Biochemist: This site, on a CMP/dCMP-type deaminase domain-containing protein, is mostly loops, with greasy side chains lying among charges and exposed backbone. A minibinder has to cover the former while satisfying the latter.

The target is: MDSPESQDHKTSMQHALELAKKSPPKPTNFRVGAILVRLEDGHISAEGYTLELPGNTHAEECCLLKLAEEHSTTEEGLEAVMKSPHALYTTVEPCFKRLSGKLPCVERVLRQRSWIKKVYVGVLEPETFVGKNPGRQLLEEGGVEVHYVPGFEEEILAVAAAGHTS

The starting binder is: QSQEEYEEKLYDEYSKKYPGDPEKIFKEMMKRYEKVKDELGFEDADQFANYAQYLIRQRGKNGGKLPLIFQNN

Backbone model:
């Protein structure tokens, strides 16, 4: 018998994918969607998508910034107020490095590891000529589980790259 | 000049130098960007990398063989 958790993961990934479709298609970005889900009851504590906020913002970044604003605190202050464990669902694996020098989403999540316990991804970044994304390993080493949600890869990639296929 | 206009100039240069080699074109564009970004005042290296991929895929011979590179997303 499939667990209720298995069906919840697919529902949550579909939700993140619908958020990705809100991101404007631009050749300067890939369209990603993300949600933060409270494990206790499945409450969606935050939603985000690429370029939702000013400043070339990533989906996971938007989730955390909006949640911090909701709690009248900074992103760093979230650990003091977020008491219930959460999972992050993101259509594409979080970035481990930003060339701009801005904080990458892997590190943003690691700084919240007291309450973000799991990351579910719809597309795992394959190793390419620019190297491997060590983000999964870094998250796991920090005590954040990373899980793949199968069945969405083709649609996630089409949505993500829509600004590149004109 | 805008960042995108600058990238188009770089693409024209490197596509002539390395025709049909999308990975080499991407690498060379990123190397040049790293050398000049502070001088030229470009705001966002992540968007530079993504637009470079776009130009290579849309305009380049064998551009479709360039894998999607999300590491800066």
């Amino acid at each position: 018998m499939d667990s209720p958790e298995s069906q919840d993961h697919k529902t949550s990934m579909q939700h993140a994918l619908e958020l990705a479709k809100k991101s404007p298609p631009k050749p300067t970005n890939f369209r990603v969607g993300a949600i933060l889900v409270r494990l206790e009851d499945g409450h969606i504590s935050a939603e985000g998508y690429t370029l939702e906020l000013p400043g070339n913002t990533h989906a996971e970044e938007c989730c955390l910034l909006k949640l911090a604003e909701e709690h009248s605190t900074t992103e760093e202050g979230l650990e003091a107020v977020m008491k219930s464990p959460h999972a992050l669902y993101t259509t594409v694996e979080p970035c481990f490095k930003r060339l701009s020098g801005k904080l990458p989403c892997v590190e943003r999540v690691l700084r919240q590891r007291s309450w973000i316990k799991k990351v579910y991804v719809g597309v795992l970044e394959p190793e390419t000529f620019v190297g491997k994304n060590p983000g999964r390993q870094l998250l796991e080493e920090g005590g954040v589980e990373v899980h793949y949600v199968p069945g969405f890869e083709e649609e996630i990639l089409a949505v993500a790259a829509a600004g590149h296929t004109s | 000049q805008s960042q995108e206009e600058y990238e188009e100039k770089l693409y024209d240069e490197y596509s002539k130098k390395y025709p049909g080699d999308p990975e080499k074109i991407f690498k060379e564009m990123m190397k040049r960007y790293e050398k000049v970004k502070d001088e030229l005042g470009f705001e966002d290296a992540d968007q530079f990398a993504n637009y470079a991929q776009y130009l290579i895929r849309q305009r380049g011979k064998n551009g479709g063989k360039l894998p999607l590179i999300f590491q800066n997303n």

Structural biologist: All structures and binding effects here are computed, not measured. Each design mutates the running best, initially the starting binder, and is compared with it.

Biochemist: Take K37R, Q71T and N73R. K37, in helix 2, grazes target L99. In the binder's tail, Q71 contacts target F96, E125 and G131, and N73 meets target F30 and H58. Should these go into affinity maturation?

Structural biologist: No; they are predicted to undermine binding. R37 hydrogen-bonds to the target's L99 backbone and R73 forms a salt bridge with target E60, but T71 loses target F96 and G131. Losing the F96 contact may outweigh the gains.

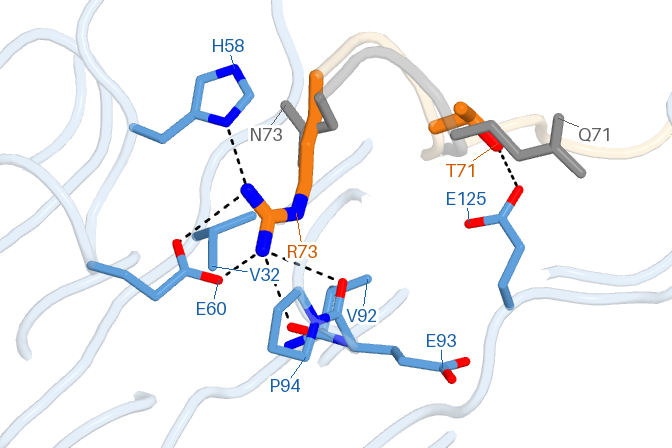
N73R and Q71T near target H58, E60 and E125, with old side chains gray, new ones orange and target residues blue. Only one of the repeated predictions is pictured each time, with dashes for its possible hydrogen bonds; a bond that most other predictions lack is treated as absent in the text.

Biochemist: In helix 3, Q47 hydrogen-bonds to target N29 and N56, and N50 to the target's T28 backbone. Should I expect Q47S with N50Y to leave binding intact, or change it?

Structural biologist: Leave it about intact, by prediction, so neither is kept. Those bonds go, but Y50 lies against target T28, N29 and F30, and helix 2 gains contacts with target K97 and L99, perhaps compensating.

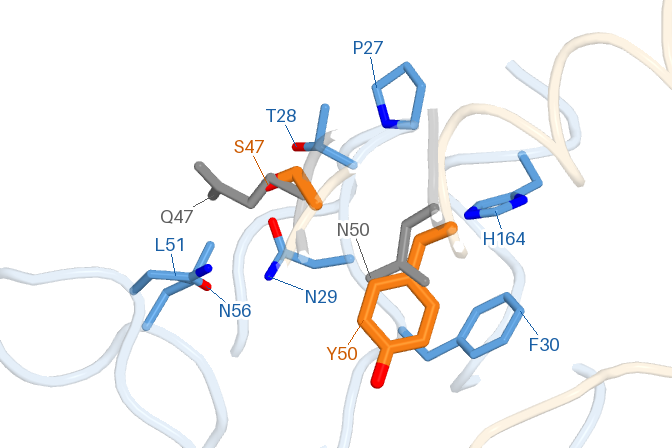
N50Y and Q47S near target T28, N29, F30 and N56.

Biochemist: The tail's F70 nestles among target F30, V92, E125 and L157, and binder N73 also touches F30. In what direction, if any, would F70Y with N73Q move binding?

Structural biologist: Sharply downward, in the model. Q73 finds new hydrogen bonds, but Y70 holds no steady contact and the binder shifts. The added hydroxyl may suit that largely nonpolar pocket poorly.

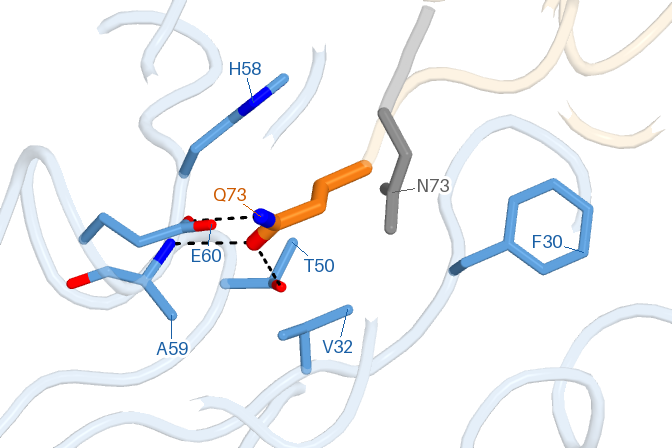
N73Q near target F30, T50, H58 and E60.

Biochemist: Binder E23 touches target F129, A49 grazes target L99, and Q53 meets target F30. Is binding better after E23D, A49K and Q53Y, or not?

Structural biologist: Not; it's predicted to be worse. K49 reaches target L99, but D23 and Y53 lose their partners, and binder F26 and K27 also leave target F129. Uncovering that ring is a plausible cost.

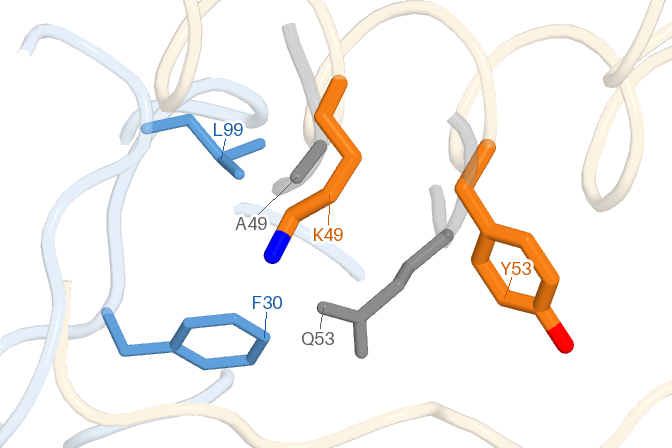
A49K and Q53Y with target F30 and L99.

Biochemist: Binder E23 and K27 both lean on target F129, while F70 fills its pocket. Characterise the effect of E23K, K27R and F70I.

Structural biologist: Very unfavourable: predicted binding suffers. K23 keeps target F129 and R27 loses it. I70 retains target F30 and V92 but not E125 or L157, suggesting that a shorter, branched side chain underfills the pocket.

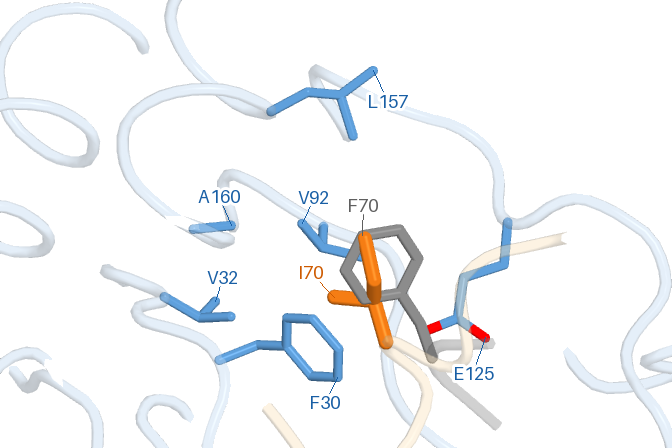
F70I with target F30, V92, E125 and L157.

Biochemist: Binder A45 and N72 touch target L99, and Q53 touches target F30. Should A45T, Q53W and N72T go forward?

Structural biologist: No; they seem to undermine modelled binding badly. The binder cannot be placed reliably, so there are no new contacts to interpret. Crowding by the larger residues at 45 and 53 is only a guess.

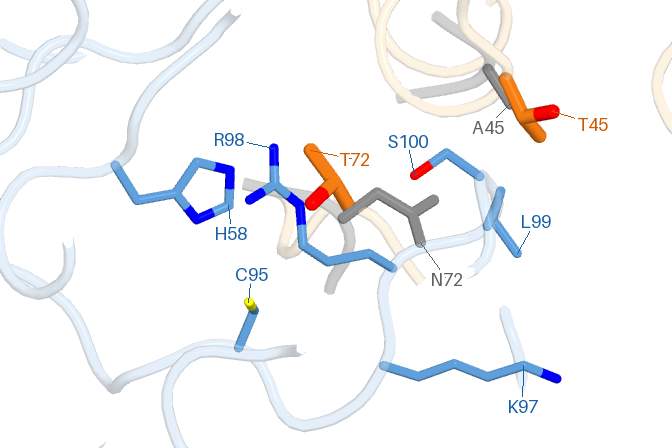
N72T and A45T near target K97, R98 and L99.

Biochemist: Binder F26 covers target F129 and V130, and A45 meets target L99. D46 forms a salt bridge with target R98 and hydrogen-bonds to target L99 and S100. Would F26Q, A45E and D46E leave binding intact, or change it?

Structural biologist: Change it, much for the worse, the prediction says, with no dependable arrangement of the complex. Removing a ring, putting charge beside leucine and lengthening a well-placed acid could each contribute.

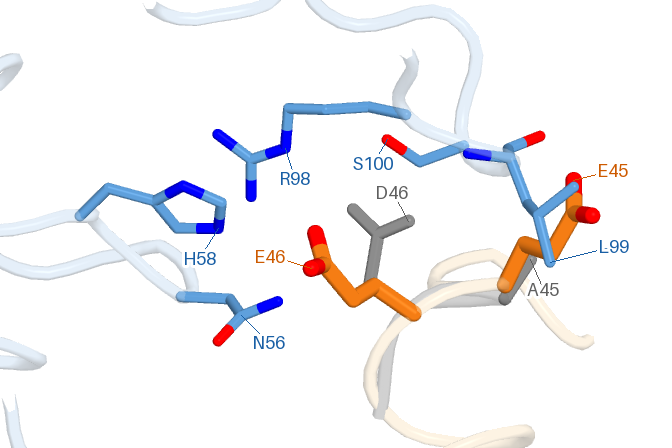
D46E and A45E, laid onto the earlier design's pose, near target R98, L99 and S100.

Biochemist: In the tail, L66 rests on target F129, and F70 sits by target F30 and V92. Which way, if any, would L66G with F70L move binding?

Structural biologist: Far downward, as computed, and the binder's position becomes uncertain. Glycine removes a nonpolar side chain and adds flexibility, while leucine lacks the flat ring, so the tail may lose its anchoring.

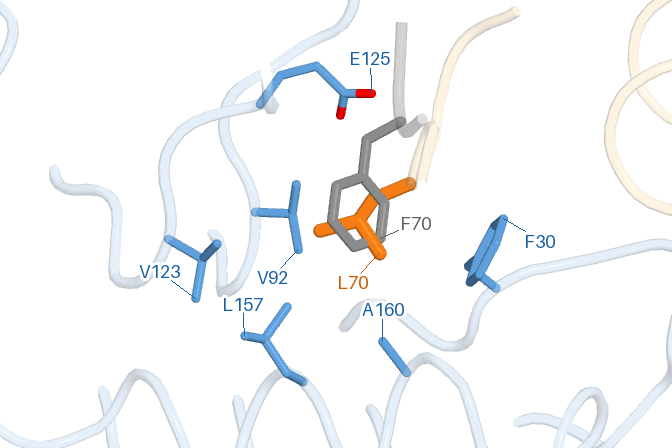
F70L with target F30, V92 and L157.

Biochemist: Binder F26 and I69 both contact target F129 and V130, and A45 contacts target L99. Is binding better after F26E, A45K and I69F?

Structural biologist: No, it's predicted to be far worse. The binder shifts: E26 only skims target V130, F69 moves to target F30, and K45 lies along target L99 and S100. The nonpolar cover over target F129 seems to come apart.

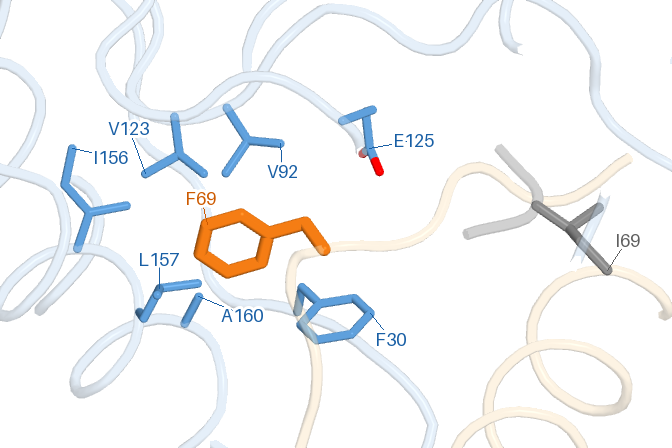
I69F, with the old binder laid onto the new pose, near target F30, V92 and L157.

Biochemist: Binder Y51 lies against target P27 and T28, with a backbone hydrogen bond to the proline, and A45 adjoins target L99. Characterise A45F with Y51L.

Structural biologist: Strongly unfavourable for computed binding. F45 hardly meets target L99, L51 hardly meets target P27, and binder D46 loses its bond to target S100. Position 45 may lack room for a ring, while 51 may need one.

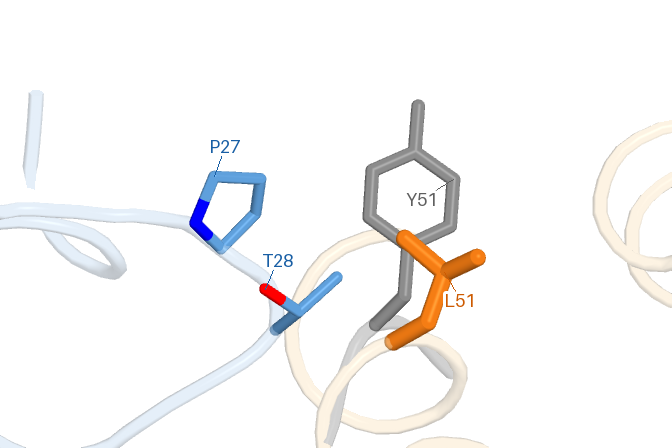
Y51L beside target P27 and T28.

Biochemist: Binder A49 brushes target L99, and L66 rests on target F129. Do A49S and L66Y belong in affinity maturation?

Structural biologist: No; expected binding falls steeply. S49 still brushes target L99, but Y66 has no stable partner, and binder Q71 trades its bond to target G131 for contact with target C95. Tyrosine may fit poorly where leucine sits.

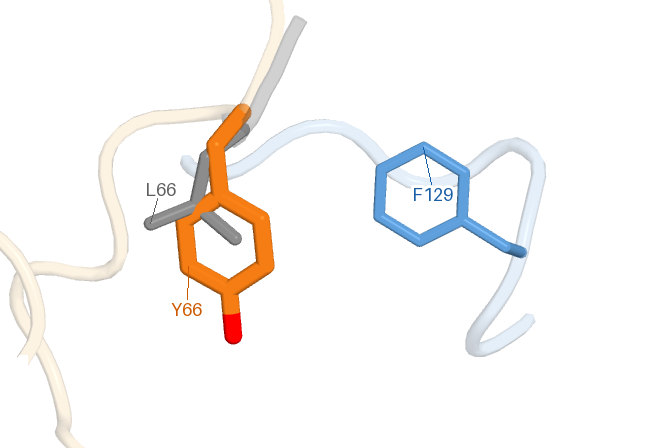
L66Y with target F129.

Biochemist: Binder Y51 covers target P27 and T28, and F70 occupies the pocket by target V92. Should I expect Y51S with F70V to preserve binding, or change it?

Structural biologist: Change it, greatly for the worse, in a prediction that yields no trustworthy placement. Shrinking both aromatics probably sacrifices buried surface, though their shares cannot be separated.

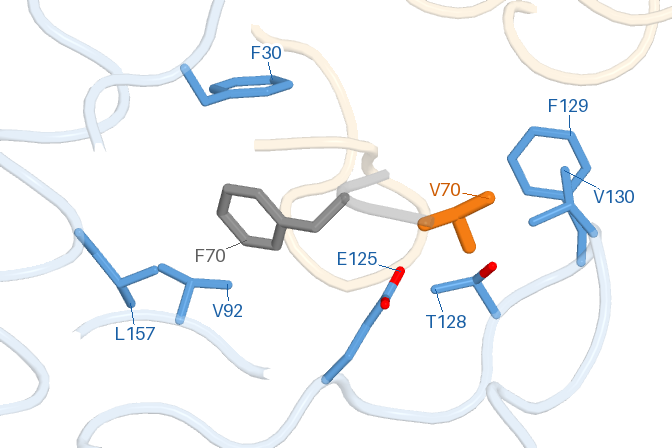
F70V, laid onto the earlier design's pose, with target F30, V92 and L157.

Biochemist: Binder N50 bonds to target T28, Q71 to target E125 and G131, and N73 to target H58. In what direction, if any, would N50Y, Q71K and N73K move binding?

Structural biologist: Steeply downward, by prediction, with a geometry too uncertain to read. N50Y is tolerated alongside Q47S, which casts suspicion on the tail lysines without proving anything.

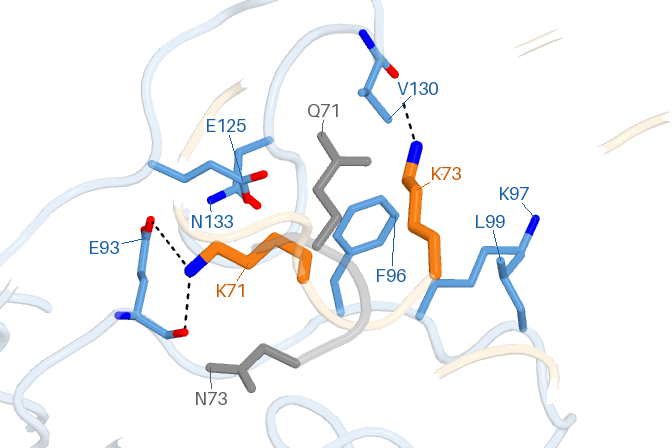
Q71K and N73K near target F96, K97 and E125.

Biochemist: Binder F26 covers target F129 and V130, K65 has no steady contact, and Q71 meets target F96, E125 and G131. Is binding better after F26Y, K65S and Q71N, or not?

Structural biologist: Better, yes, in the model, and this becomes the running best. Y26 keeps both contacts and S65 makes none. N71 hydrogen-bonds to the target's F96 backbone and adds a bond to target E125. The shorter amide may fit these polar groups better, though no mutation is isolated.

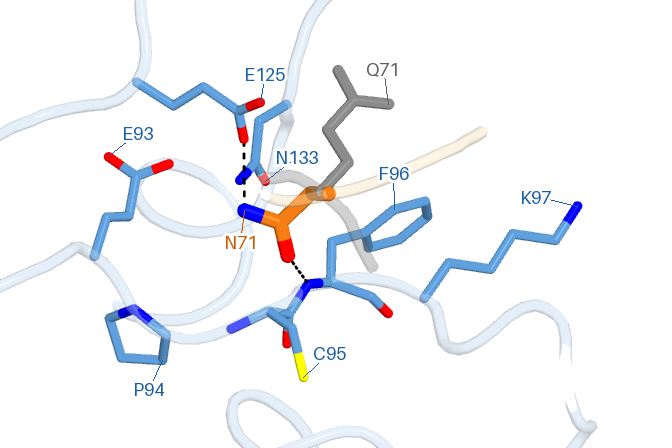
Q71N near target F96, E125 and N133.

Biochemist: In this running best, N73 only grazes target K97 and L99, and binder E34 has no steady partner. Characterise E34K with N73R.

Structural biologist: Favourable: predicted binding improves, and both are kept. R73 stretches along target F96 and V130, pairs with target E125, and bonds to the target's G131 and K132 backbone. K34 makes no steady contact. Arginine's reach plausibly helps, but N73R also appears in an earlier losing design, so its neighbours probably matter.

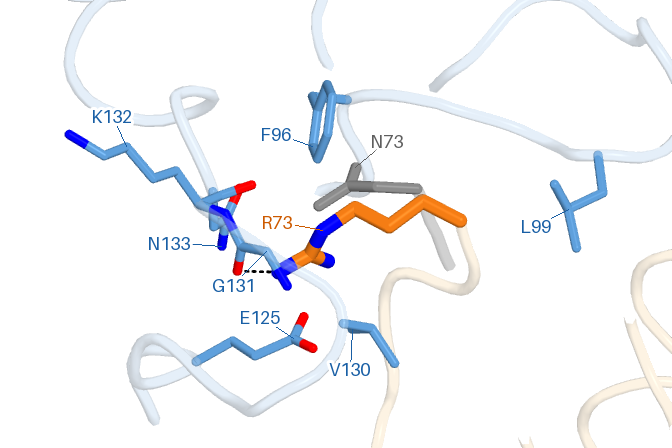
N73R with target F96, E125, V130, G131 and K132.

Biochemist: Binder Q47 bonds to target N29 and N56, Y54 touches target P27 and H164, and F70's pocket now includes target A160. Should Q47L, Y54T and F70K go forward?

Structural biologist: No; they are predicted to weaken binding severely. T54 keeps both neighbours, but L47 cannot make the side-chain hydrogen bonds and K70 leaves the pocket. Burying a charge there is probably too costly.

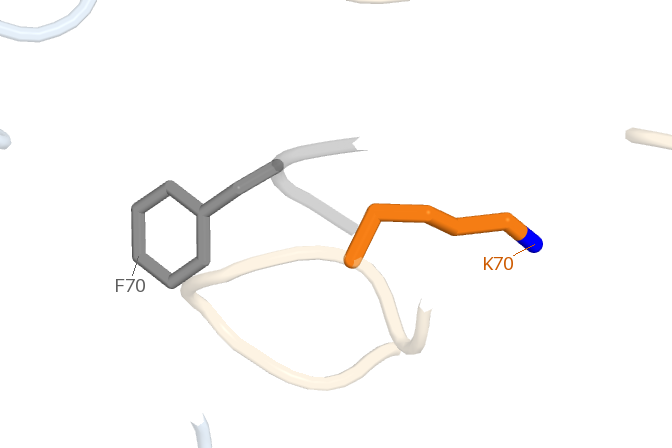
F70K, with the old binder laid onto the new pose and no target residue close enough to draw.

Biochemist: Binder E23 touches target F129, P67 touches target T128 and F129, and F70 is in its pocket. Would E23A, P67R and F70M leave binding intact, or change it?

Structural biologist: Change it, much for the worse, as modelled. A23 keeps target F129, but R67 merely skims target P126 and E127, and M70 holds only target F30 and V92. The tail may miss both proline's rigidity and phenylalanine's breadth.

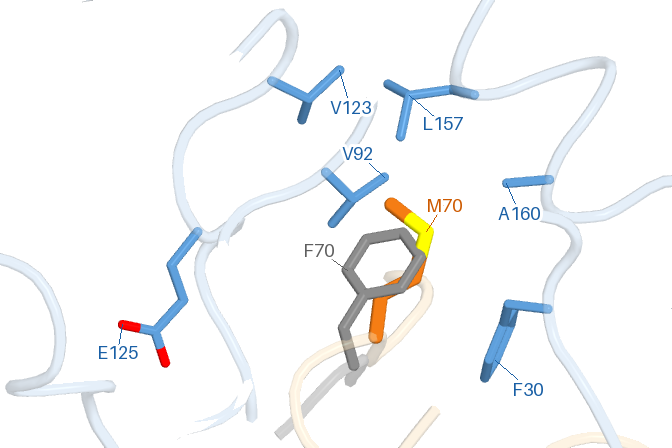
F70M with target F30, V92, L157 and A160.

Biochemist: Neither E7, in binder helix 1, nor Y33, in helix 2, steadily contacts the target. Which way, if any, would E7I with Y33F move binding?

Structural biologist: Upward, by prediction, so both join the running best. Neither new residue makes steady contact. Binder K34 and K37 now engage target L99, and D46 gains the target's S100 backbone, while Q58 loses its bond to target H164. Altered packing within the binder could be responsible, but the contacts don't establish that.

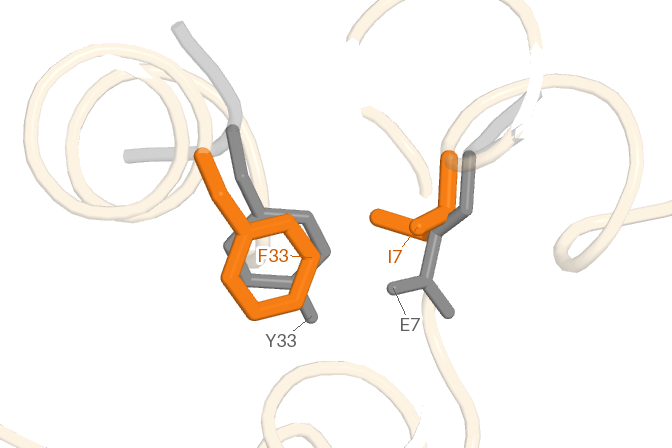
Y33F and E7I, with no target residue close enough to draw.

Biochemist: Binder K27 leans on target F129, K37 bonds to the target's L99 backbone, and N72 touches that same leucine. Is binding better after K27E, K37R and N72F?

Structural biologist: No, computed binding is far worse. E27 and R37 keep those contacts, and F72 spreads over target K97, L99 and V130. However, binder R73 loses target F96 and V130, and K34 loses target L99. The new ring may displace useful neighbours, though the charge reversal could also matter.

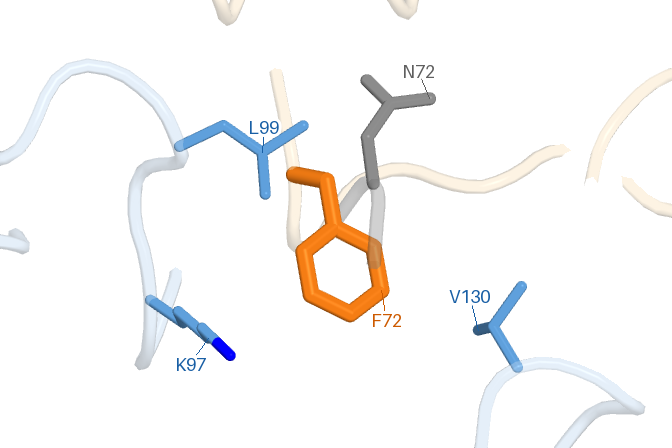
N72F with target K97, L99 and V130.

Biochemist: Which design is best overall?

Structural biologist: The one carrying E7I, F26Y, Y33F, E34K, K65S, Q71N and N73R. It is predicted to bind far better than the start, with a confidently modelled interface.

Its sequence is: QSQEEYIEKLYDEYSKKYPGDPEKIYKEMMKRFKKVKDELGFEDADQFANYAQYLIRQRGKNGGSLPLIFNNR

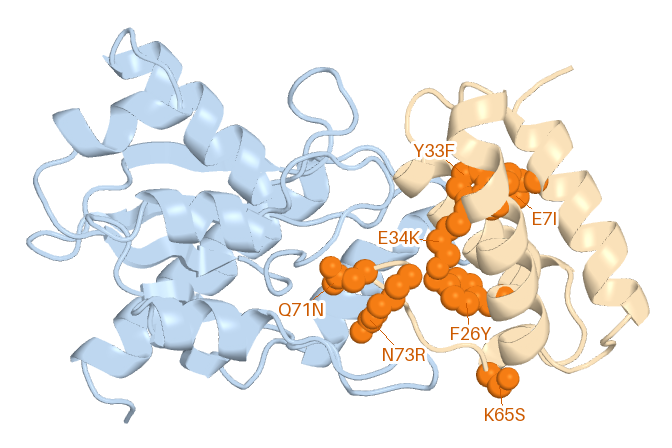
The final complex, with the target pale blue, the binder pale orange and side chains that differ from the start as orange spheres.

Biochemist: So what does this target want from a binder?

Structural biologist: The predictions favor phenylalanine at binder position 70, among target F30, V92, E125 and L157. They also favor covering target F129 and V130 with an aromatic at binder position 26, supported by the tail's L66, P67 and I69. In helix 3, they favor a small A45 beside target L99, the acid D46 at target R98 and S100, and aromatic Y51 and Y54 over target P27. The amides at binder positions 47 and 50 look more negotiable. At the tail's end, the short amide of N71 and the long, basic R73 together supply hydrogen bonds to exposed target backbone.

Since the mutations come in groups, these preferences are inferences. Still, every design replacing binder F70 or enlarging A45 fares far worse in prediction. Avoid those changes, along with uncovering target F129 or adding bulk that gains contacts at its neighbours' expense.